Target, an HTH MarR-type domain-containing protein from Actinomycetota (possibly one domain of it): MPVPTTAAEVDETTRLYLAVGRLSRILRRSGSPGLGQGSISALATLVYNGPMRLGDLANREGVAPPTLSRIVAALVESGYVLREADPQDGRASLVKATPEGERVISGVRSTRMHELQNRLARLTEEQRAALAAAVPALEELVAEDI

Starting antibody Fv: VH: QVQLQESGPGLVKPSETLSLTCTVSGFSVKIWHLHWVRQAPGKGLEWLGVITSSGSTNYNTPFTSRLTISVDTSKNQFSLKLSSVTAADTAVYYCARSENDGFAHWGQGTLVTVSS VL: EIVLTQSPDFQSVTPKEKVTITCRASQSVGDNLHWYQQKPDQSPKLLIKHATTLQSGIPSRFSGSGSGTDFTLTINSLEAEDAATYYCQQGEFLIFTFGQGTKLEIK

A model of the two together, with the target as the first chain:
């Protein structure tokens, strides 16, 4: 277990922690159409991963079933999700995204990408190249530990 | 019981459109994400595209200009059209249903040969 | 596009041996990685879903591990019927890719 050897190394880690957190918060603020992050996450999961039972969605989102049930109810009321039984499988009771819910998630992603691109345009070419070169390392940092 | 079955012509001439239909039973095509996957002889699996439960489509990049996936809810079918085919499009074509991104249900596959 | 690279491409194995097949993703897919077995002239068969979950009806000698970018399919005590081609697959953001495949043959 390495110990930081200098004040400069501790400062660098602190600066990275704060910068990543602040950038993430800035992007999340853009393109948030009146939905909390839990609602956006659940809706995105349904858009990308398809219909699923409420319990399976709760497991994937990492929240208790009652918490997810409230999120889904709000999404249904907003017209972004619907509950549906498969008429040819009488035991399937699923939640799925609507076309409007799909458009919301597409718009959130597009708006956040545009905000990031605008901020990247403030950088010098050297700074942009350095960030691009760092992307593989950032992807390794978010990999799950075994 | 969930079942998928591909049907369509086994032979298509170059430059024409390959057209296949997947007939499903045990579930409704409008409920699930539905896919086409192909496998050239002796080669690996290649994902072609999906039609989502909301009716939108997403296609693998090489096929975006030639591929159309559509659904017919009244017949409980979904279909593939691949235009301007060449010999490189000779493959076994599978339809499949995904559940949480895993393909647990596949058709048996149908060989389509592109030849003069 | 997320590229999945399997290793090895081919392996000749003896019955009862432990076999491992790896799949490396070009970027993180979390646990969104699935394994398939395909025998000649058959459709692929889902073995493992979400990296580690054994699909119903699949023998317990099959197991999966890993997350993020590095994944392993393990066959403990290989049986003759396990001779097949194996594929990994991911589906992040409605874009699906397969690994190139790993062919297992029995010595």
């Amino acid at each position: 277990m390495p110990v930081p050897t200098t004040a400069a190394e501790v400062d660098e880690t602190t600066r990275l922690y704060l910068a990543v957190g602040r950038l993430s918060r800035i992007l999340r603020r853009s393109g948030s159409p009146g939905l909390g992050q839990g609602s956006i996450s659940a809706l995105a999961t349904l858009v990308y991963n398809g219909p699923m039972r409420l319990g399976d969605l709760a497991n994937r989102e990492g929240v208790a079933p009652p918490t997810l049930s409230r999120i889904v109810a709000a999404l249904v009321e907003s017209g972004y999700v619907l509950r549906e039984a498969d008429p040819q499988d009488g035991r399937a009771s699923l939640v799925k995204a609507t076309p409007e819910g799909e458009r919301v998630i597409s718009g959130v992603r597009s708006t956040r990408m545009h905000e990031l691109q605008n901020r990247l345009a403030r950088l010098t070419e050297e700074q942009r190249a350095a960030l691009a070169a760092a992307v593989p390392a950032l992807e390794e940092l978010v990999a799950e530990d075994i | 019981q969930v079942q998928l079955q591909e049907s369509g012509p086994g032979l298509v001439k170059p430059s024409e459109t390959l057209s296949l239909t997947c007939t499903v039973s045990g579930f409704s095509v409008k409920i699930w994400h539905l896919h086409w996957v192909r496998q050239a002889p002796g080669k690996g699996l290649e994902w072609l595209g999906v039609i989502t439960s909301s009716g939108s489509t997403n296609y693998n990049t090489p096929f975006t200009s030639r591929l159309t996936i559509s659904v017919d809810t009244s017949k409980n079918q979904f279909s593939l059209k691949l235009s301007s085919v060449t010999a490189a499009d000779t493959a076994v074509y599978y339809c499949a249903r995904s559940e949480n991104d895993g393909f647990a249900h596949w058709g048996q596959g149908t060989l389509v040969t592109v030849s003069s | 596009e997320i590229v999945l690279t399997q290793s090895p491409d081919f392996q000749s194995v003896t019955p009862k041996e432990k076999v491992t097949i790896t799949c490396r993703a070009s970027q993180s897919v979390g646990d969104n990685l699935h394994w398939y077995q395909q025998k000649p002239d058959q459709s692929p068969k889902l073995l493992i879903k979400h990296a580690t979950t054994l699909q119903s009806g699949i023998p317990s000698r099959f197991s999966g591990s890993g997350s993020g970018t590095d994944f392993t399919l393990t066959i403990n005590s290989l049986e003759a019927e396990d001779a097949a081609t194996y594929y990994c697959q991911q589906g992040e953001f409605l874009i699906f890719t397969f690994g190139q495949g790993t062919k297992l043959e029995i010595k």

The site centres on a target helix carrying Val47, Tyr48 and Asn49, and the loop that follows through Gly50 and Pro51. The starting heavy chain also reaches Arg60, the strand residues Glu84, Leu94 and Lys96, and a helix bearing Pro99 and Glu102. The light chain meets Tyr48 and Glu144.

Antibody residues carry H: (heavy) or L: (light), and target residues have no prefix. Numbering is sequential along each chain. All structures and binding effects here are computed, not measured.

## Variant 1

Does L:Gln27Asn + L:Phe93Trp favour binding or disfavour it?

Result: It is predicted to disfavour binding, so the starting design stays. There, L:Phe93 in CDR-L3 rests against Tyr48, while L:Gln27 in CDR-L1 only grazes Glu139. The variant cannot be placed reliably on the target, so its contacts are unknown. The larger indole may fit poorly beside Tyr48, but the two substitutions cannot be judged separately.

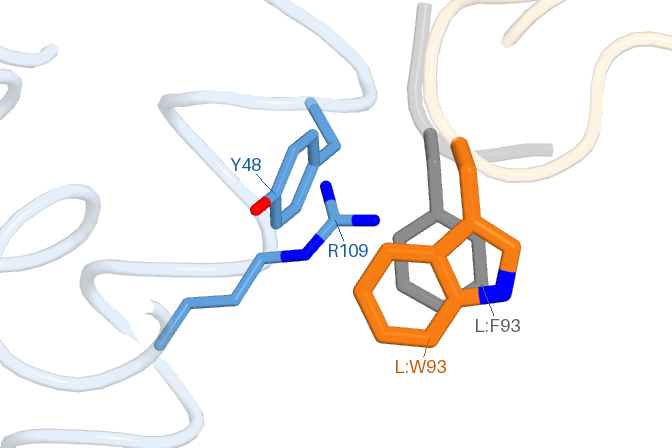
L:Phe93Trp beside Tyr48 and Arg109, with the old side chain gray, the new one orange and target residues blue. Only one of the repeated predictions is pictured each time, with dashes for its possible hydrogen bonds; the text follows the consensus of the predictions, so the two can differ.

## Variant 2

Is H:Ser54Ala expected to enhance affinity or reduce it?

Result: It is expected to enhance it, and this becomes the best design so far. In CDR-H2, serine lies against Pro99, whereas alanine lies against both Pro99 and Glu102. A methyl group probably suits the proline ring and the carbon portion of the glutamate better than a hydroxyl, which is costly to take out of water.

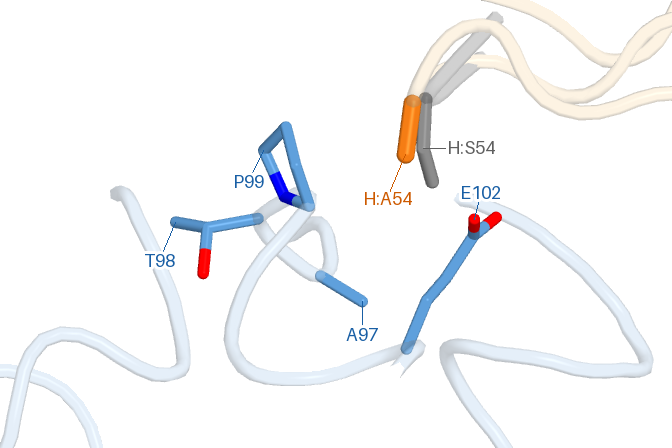
H:Ser54Ala with Ala97, Thr98, Pro99 and Glu102.

## Variant 3

Suppose we introduce H:Ile31Leu + L:Phe93Leu. What happens to binding?

Result: Predicted binding stays about level with the best design so far, and neither substitution is kept. In CDR-H1, H:Ile31 contacts Pro87, while leucine contacts Glu84 and Asp86. Nearby, H:Ser28 gains a hydrogen bond to Asp86 and H:Lys30 a salt bridge with Glu84. L:Leu93 retains Tyr48 but loses the Arg109 contact that phenylalanine makes in the best design so far. Gains and losses may cancel.

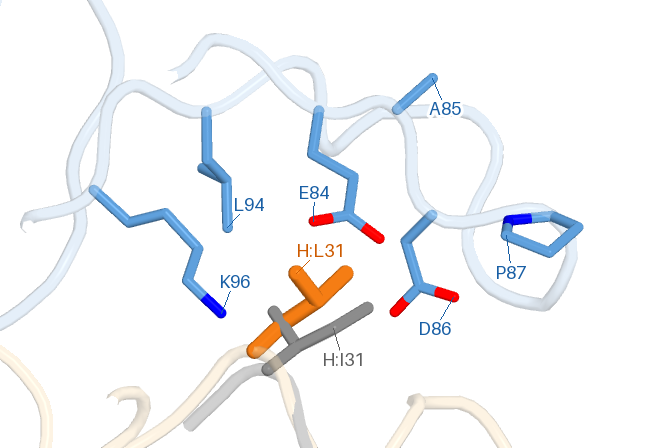
H:Ile31Leu among target residues including Glu84, Asp86 and Pro87.

## Variant 4

What is the call on H:Ser53Pro: keep, cut or indifferent?

Result: Cut; predicted binding is far worse. H:Ser53 in CDR-H2 sits against Pro51 and hydrogen-bonds to Lys96 through its backbone. The variant yields no trustworthy model of the complex. Proline has no backbone NH and restricts loop shape, so it may disrupt the geometry that bond needs.

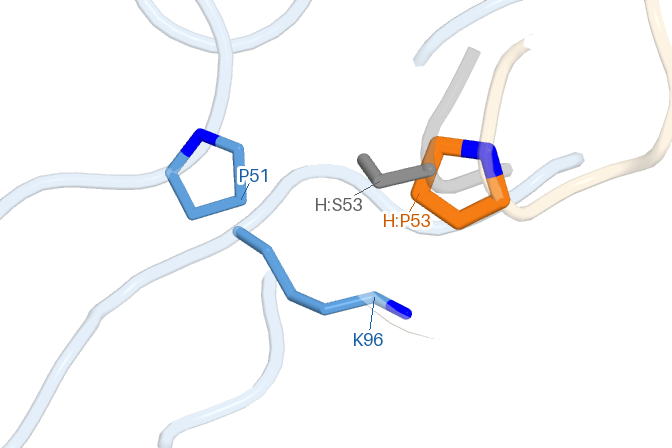
H:Ser53Pro, overlaid on the earlier design's pose, with Pro51 and Lys96.

## Variant 5

Does binding get better or worse with H:Ala54Arg?

Result: Much worse, the prediction says, so alanine stays. Its methyl group fits against Pro99 and Glu102, whereas no dependable binding arrangement emerges with arginine. A long, charged side chain plausibly lacks room here, even with an acidic partner nearby.

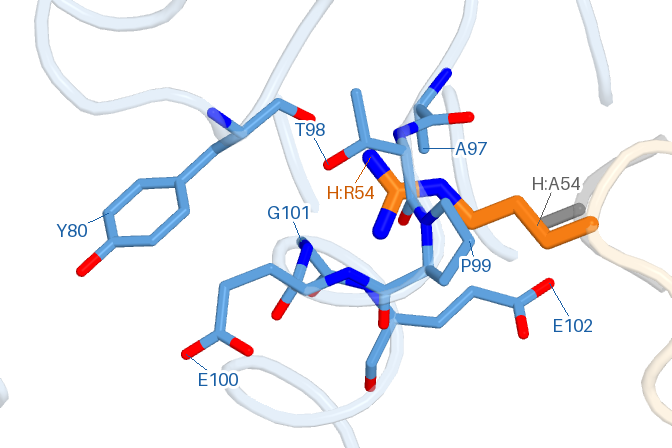
H:Ala54Arg, overlaid on the earlier design's pose, with Tyr80 and Ala97 through Glu102.

## Variant 6

If we make L:Gln27Arg, do we lose affinity?

Result: No, modelled affinity is about the same, and the substitution is not carried forward. Glutamine only brushes Glu139, and arginine forms no lasting target contact despite the complementary charge. H:Trp32 picks up a contact with Pro51, without evident benefit. This light-chain position appears peripheral.

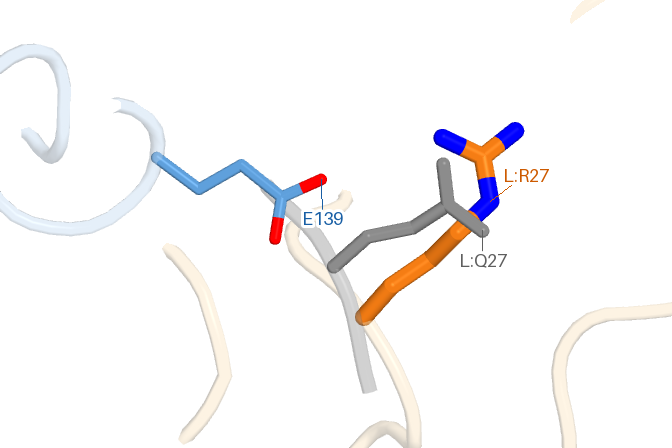
L:Gln27Arg with Glu139.

## Variant 7

Does H:Gly26Lys favour binding or disfavour it?

Result: Neither, by the prediction, and glycine stays. Both residues merely skim Pro87 and Gln88 from CDR-H1. The added side chain probably points into solvent, where it costs and earns little.

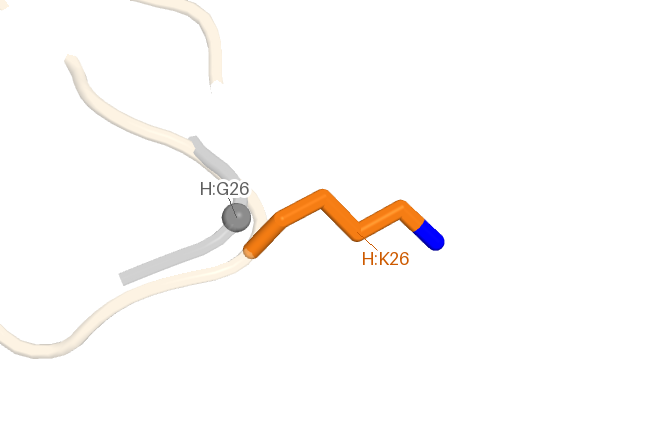
H:Gly26Lys, with no target residue close enough to be drawn.

## Variant 8

Is H:Ala54Val expected to enhance affinity or reduce it?

Result: It is expected to reduce it, and is dropped. Valine keeps the contacts with Pro99 and Glu102 and adds Ala97 and Thr98, but H:Thr52 loses its hydrogen bond to Glu102. The branched side chain may nudge the loop out of position, so touching more of the target need not mean a better fit.

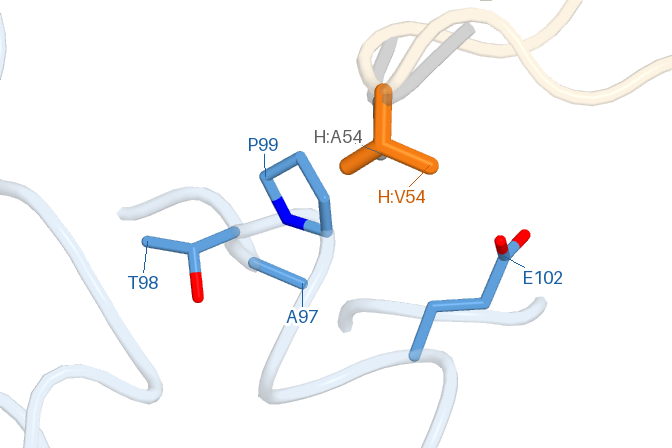
H:Ala54Val with Ala97, Thr98, Pro99 and Glu102.

## Variant 9

What happens to binding if we introduce H:Ala54Asn?

Result: Computed binding decreases sharply, and alanine again stays. The variant's placement is too uncertain to show what replaces the contacts with Pro99 and Glu102. Taken with serine, valine and arginine, asparagine suggests that this spot prefers a side chain that is both small and nonpolar.

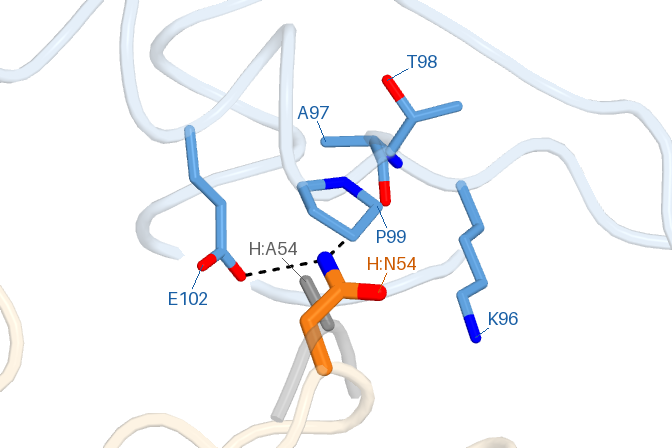
H:Ala54Asn with Lys96, Ala97, Thr98, Pro99 and Glu102.

## Variant 10

What is the call on H:Ser98Gln + H:Asp101Gln: keep, cut or indifferent?

Result: Keep; predicted binding improves, and the pair joins H:Ser54Ala in the best design so far. Both positions lie in CDR-H3. H:Ser98 has no stable target contact, but the longer glutamine hydrogen-bonds to the backbone of Tyr48 and Asn49. H:Gln101 preserves aspartate's hydrogen bond to Asn49, though not its close packing there.

Elsewhere, H:Ile31 and H:Trp32 settle against Pro51, and L:Asp31 forms a salt bridge with Arg60. In exchange, H:Ser53 loses its Pro51 contact and H:Asn100 its hydrogen bond to Arg60. An amide suits the backbone groups exposed at a helix end, which may explain the gain, but the credit belongs to the pair.

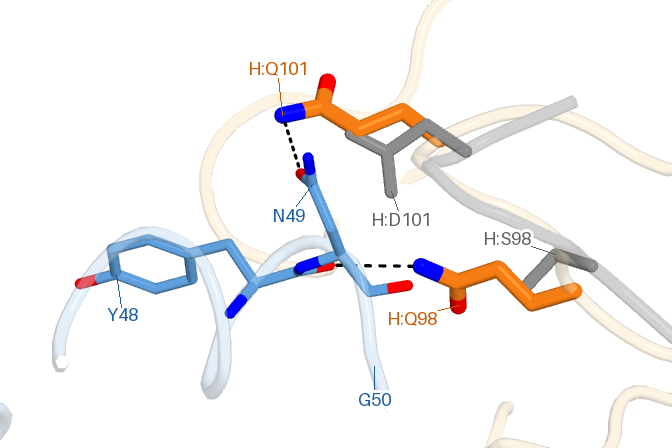
H:Ser98Gln + H:Asp101Gln with Tyr48, Asn49 and Gly50.

## Variant 11

Does binding get better or worse with L:Ser28Asn?

Result: Most likely neither, as modelled, so serine stays. In CDR-L1, serine presses on Glu139, while asparagine makes only glancing contact with Glu139, Val142 and Ala143. H:Gln101 gains packing against Asn49 and a hydrogen bond to Arg60, as L:Asn32 loses its own bond to Arg60. That exchange of partners may be roughly even.

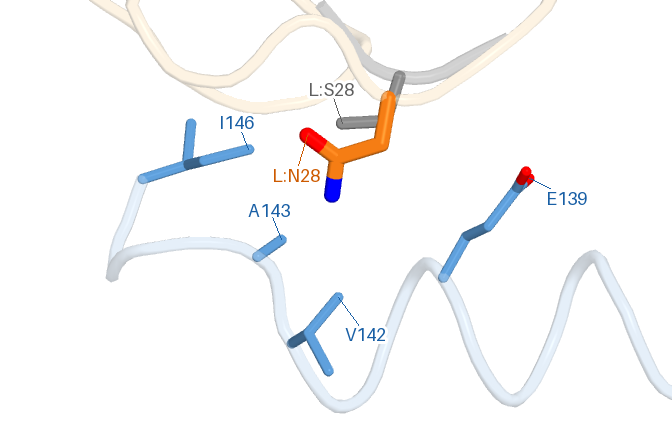
L:Ser28Asn with Glu139, Val142, Ala143 and Ile146.

## Variant 12

If we make L:Phe93Leu alone, do we lose affinity?

Result: No, predicted affinity holds about steady, and phenylalanine is retained. Leucine contacts the same residues, Tyr48 and Arg109, suggesting that a hydrophobic group serves here without being aromatic. Meanwhile H:Gln101 gains packing against Asn49, and L:Asn32 loses its hydrogen bond to Arg60.

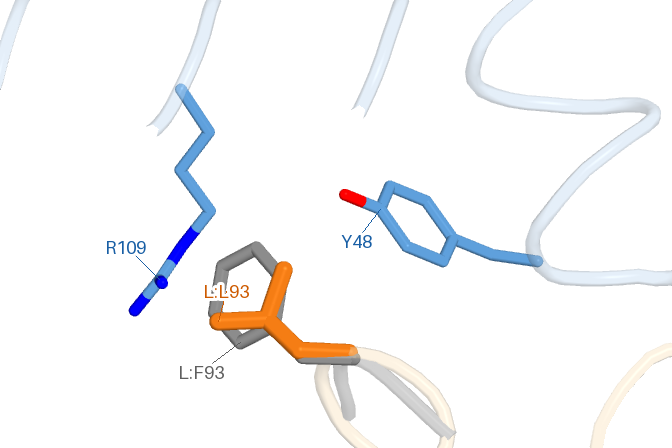
L:Phe93Leu with Tyr48 and Arg109.

## Variant 13

Does H:Asn100Gln + L:Gly30Tyr favour binding or disfavour it?

Result: Neither, it seems from the prediction, and the pair is not kept. H:Gln100 preserves the backbone-to-backbone hydrogen bond with Asn49 and adds packing against Asn49 and Met52. In CDR-L1, tyrosine reaches Val142, where glycine has no persistent contact. The contacts do not explain why these additions bring no gain.

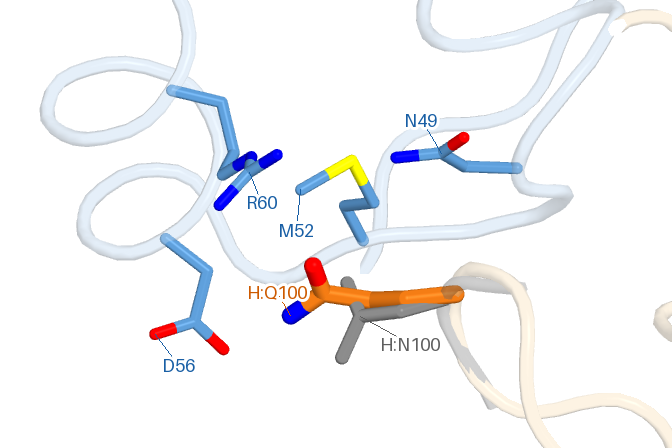
H:Asn100Gln with Asn49, Met52, Asp56 and Arg60.

## Variant 14

Is H:Asn100Tyr + L:Asn32Gln expected to enhance affinity or reduce it?

Result: It is expected to do neither, and the best design so far stands. Tyrosine keeps the backbone bond with Asn49 and leans on Met52. In CDR-L1, L:Asn32 hydrogen-bonds to Arg60, which glutamine scarcely reaches. The effects may offset each other, or both may be small.

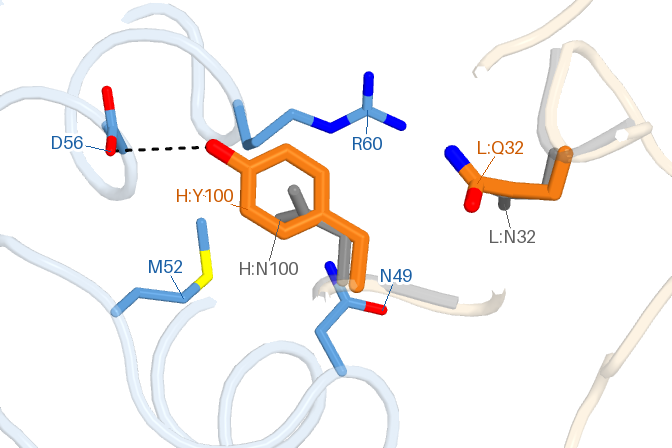
H:Asn100Tyr + L:Asn32Gln with Asn49, Met52, Asp56 and Arg60.

## The final design

The best design overall carries H:Ser54Ala + H:Ser98Gln + H:Asp101Gln. It is predicted to bind far better than the start, with moderate confidence in the modelled interface.

Final sequence: VH: QVQLQESGPGLVKPSETLSLTCTVSGFSVKIWHLHWVRQAPGKGLEWLGVITSAGSTNYNTPFTSRLTISVDTSKNQFSLKLSSVTAADTAVYYCARQENQGFAHWGQGTLVTVSS VL: EIVLTQSPDFQSVTPKEKVTITCRASQSVGDNLHWYQQKPDQSPKLLIKHATTLQSGIPSRFSGSGSGTDFTLTINSLEAEDAATYYCQQGEFLIFTFGQGTKLEIK

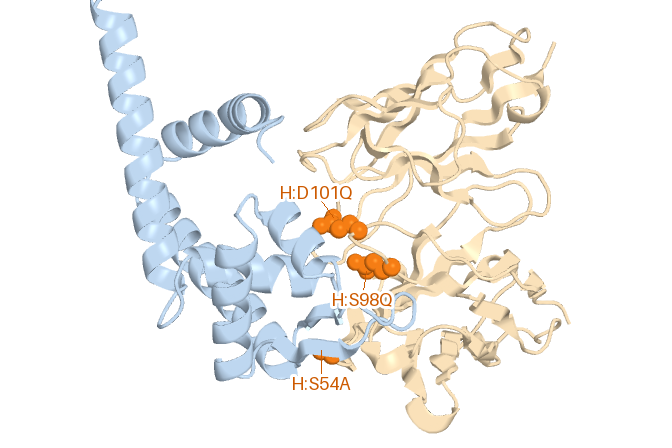
The whole final complex, with the target pale blue, the antibody pale orange and side chains that differ from the start as orange spheres.

## What this target wants

The predictions favour hydrogen bonds to the helix end at Val47 to Asn49, supplied by H:His33, H:Gln98, H:Gln101 and the backbone of H:Asn100. The two glutamines are supported only as a pair. Beside them, hydrophobic H:Ile31 and H:Trp32 cover Pro51.

In CDR-H2, they favour small, nonpolar alanine at H:54, flanked by H:Thr52 and H:Ser56 bonding to Glu102, with the H:Ser53 backbone bonding to Lys96. On the light chain, either phenylalanine or leucine at L:93 covers Tyr48, while acidic L:Asp31 pairs with Arg60.

The predictions argue against proline at H:53, larger or polar residues at H:54, and the combination L:Gln27Asn + L:Phe93Trp. Added positive charge at the rim, at H:26 or L:27, brings no predicted benefit, nor do the variants that add contact with Met52 or Val142.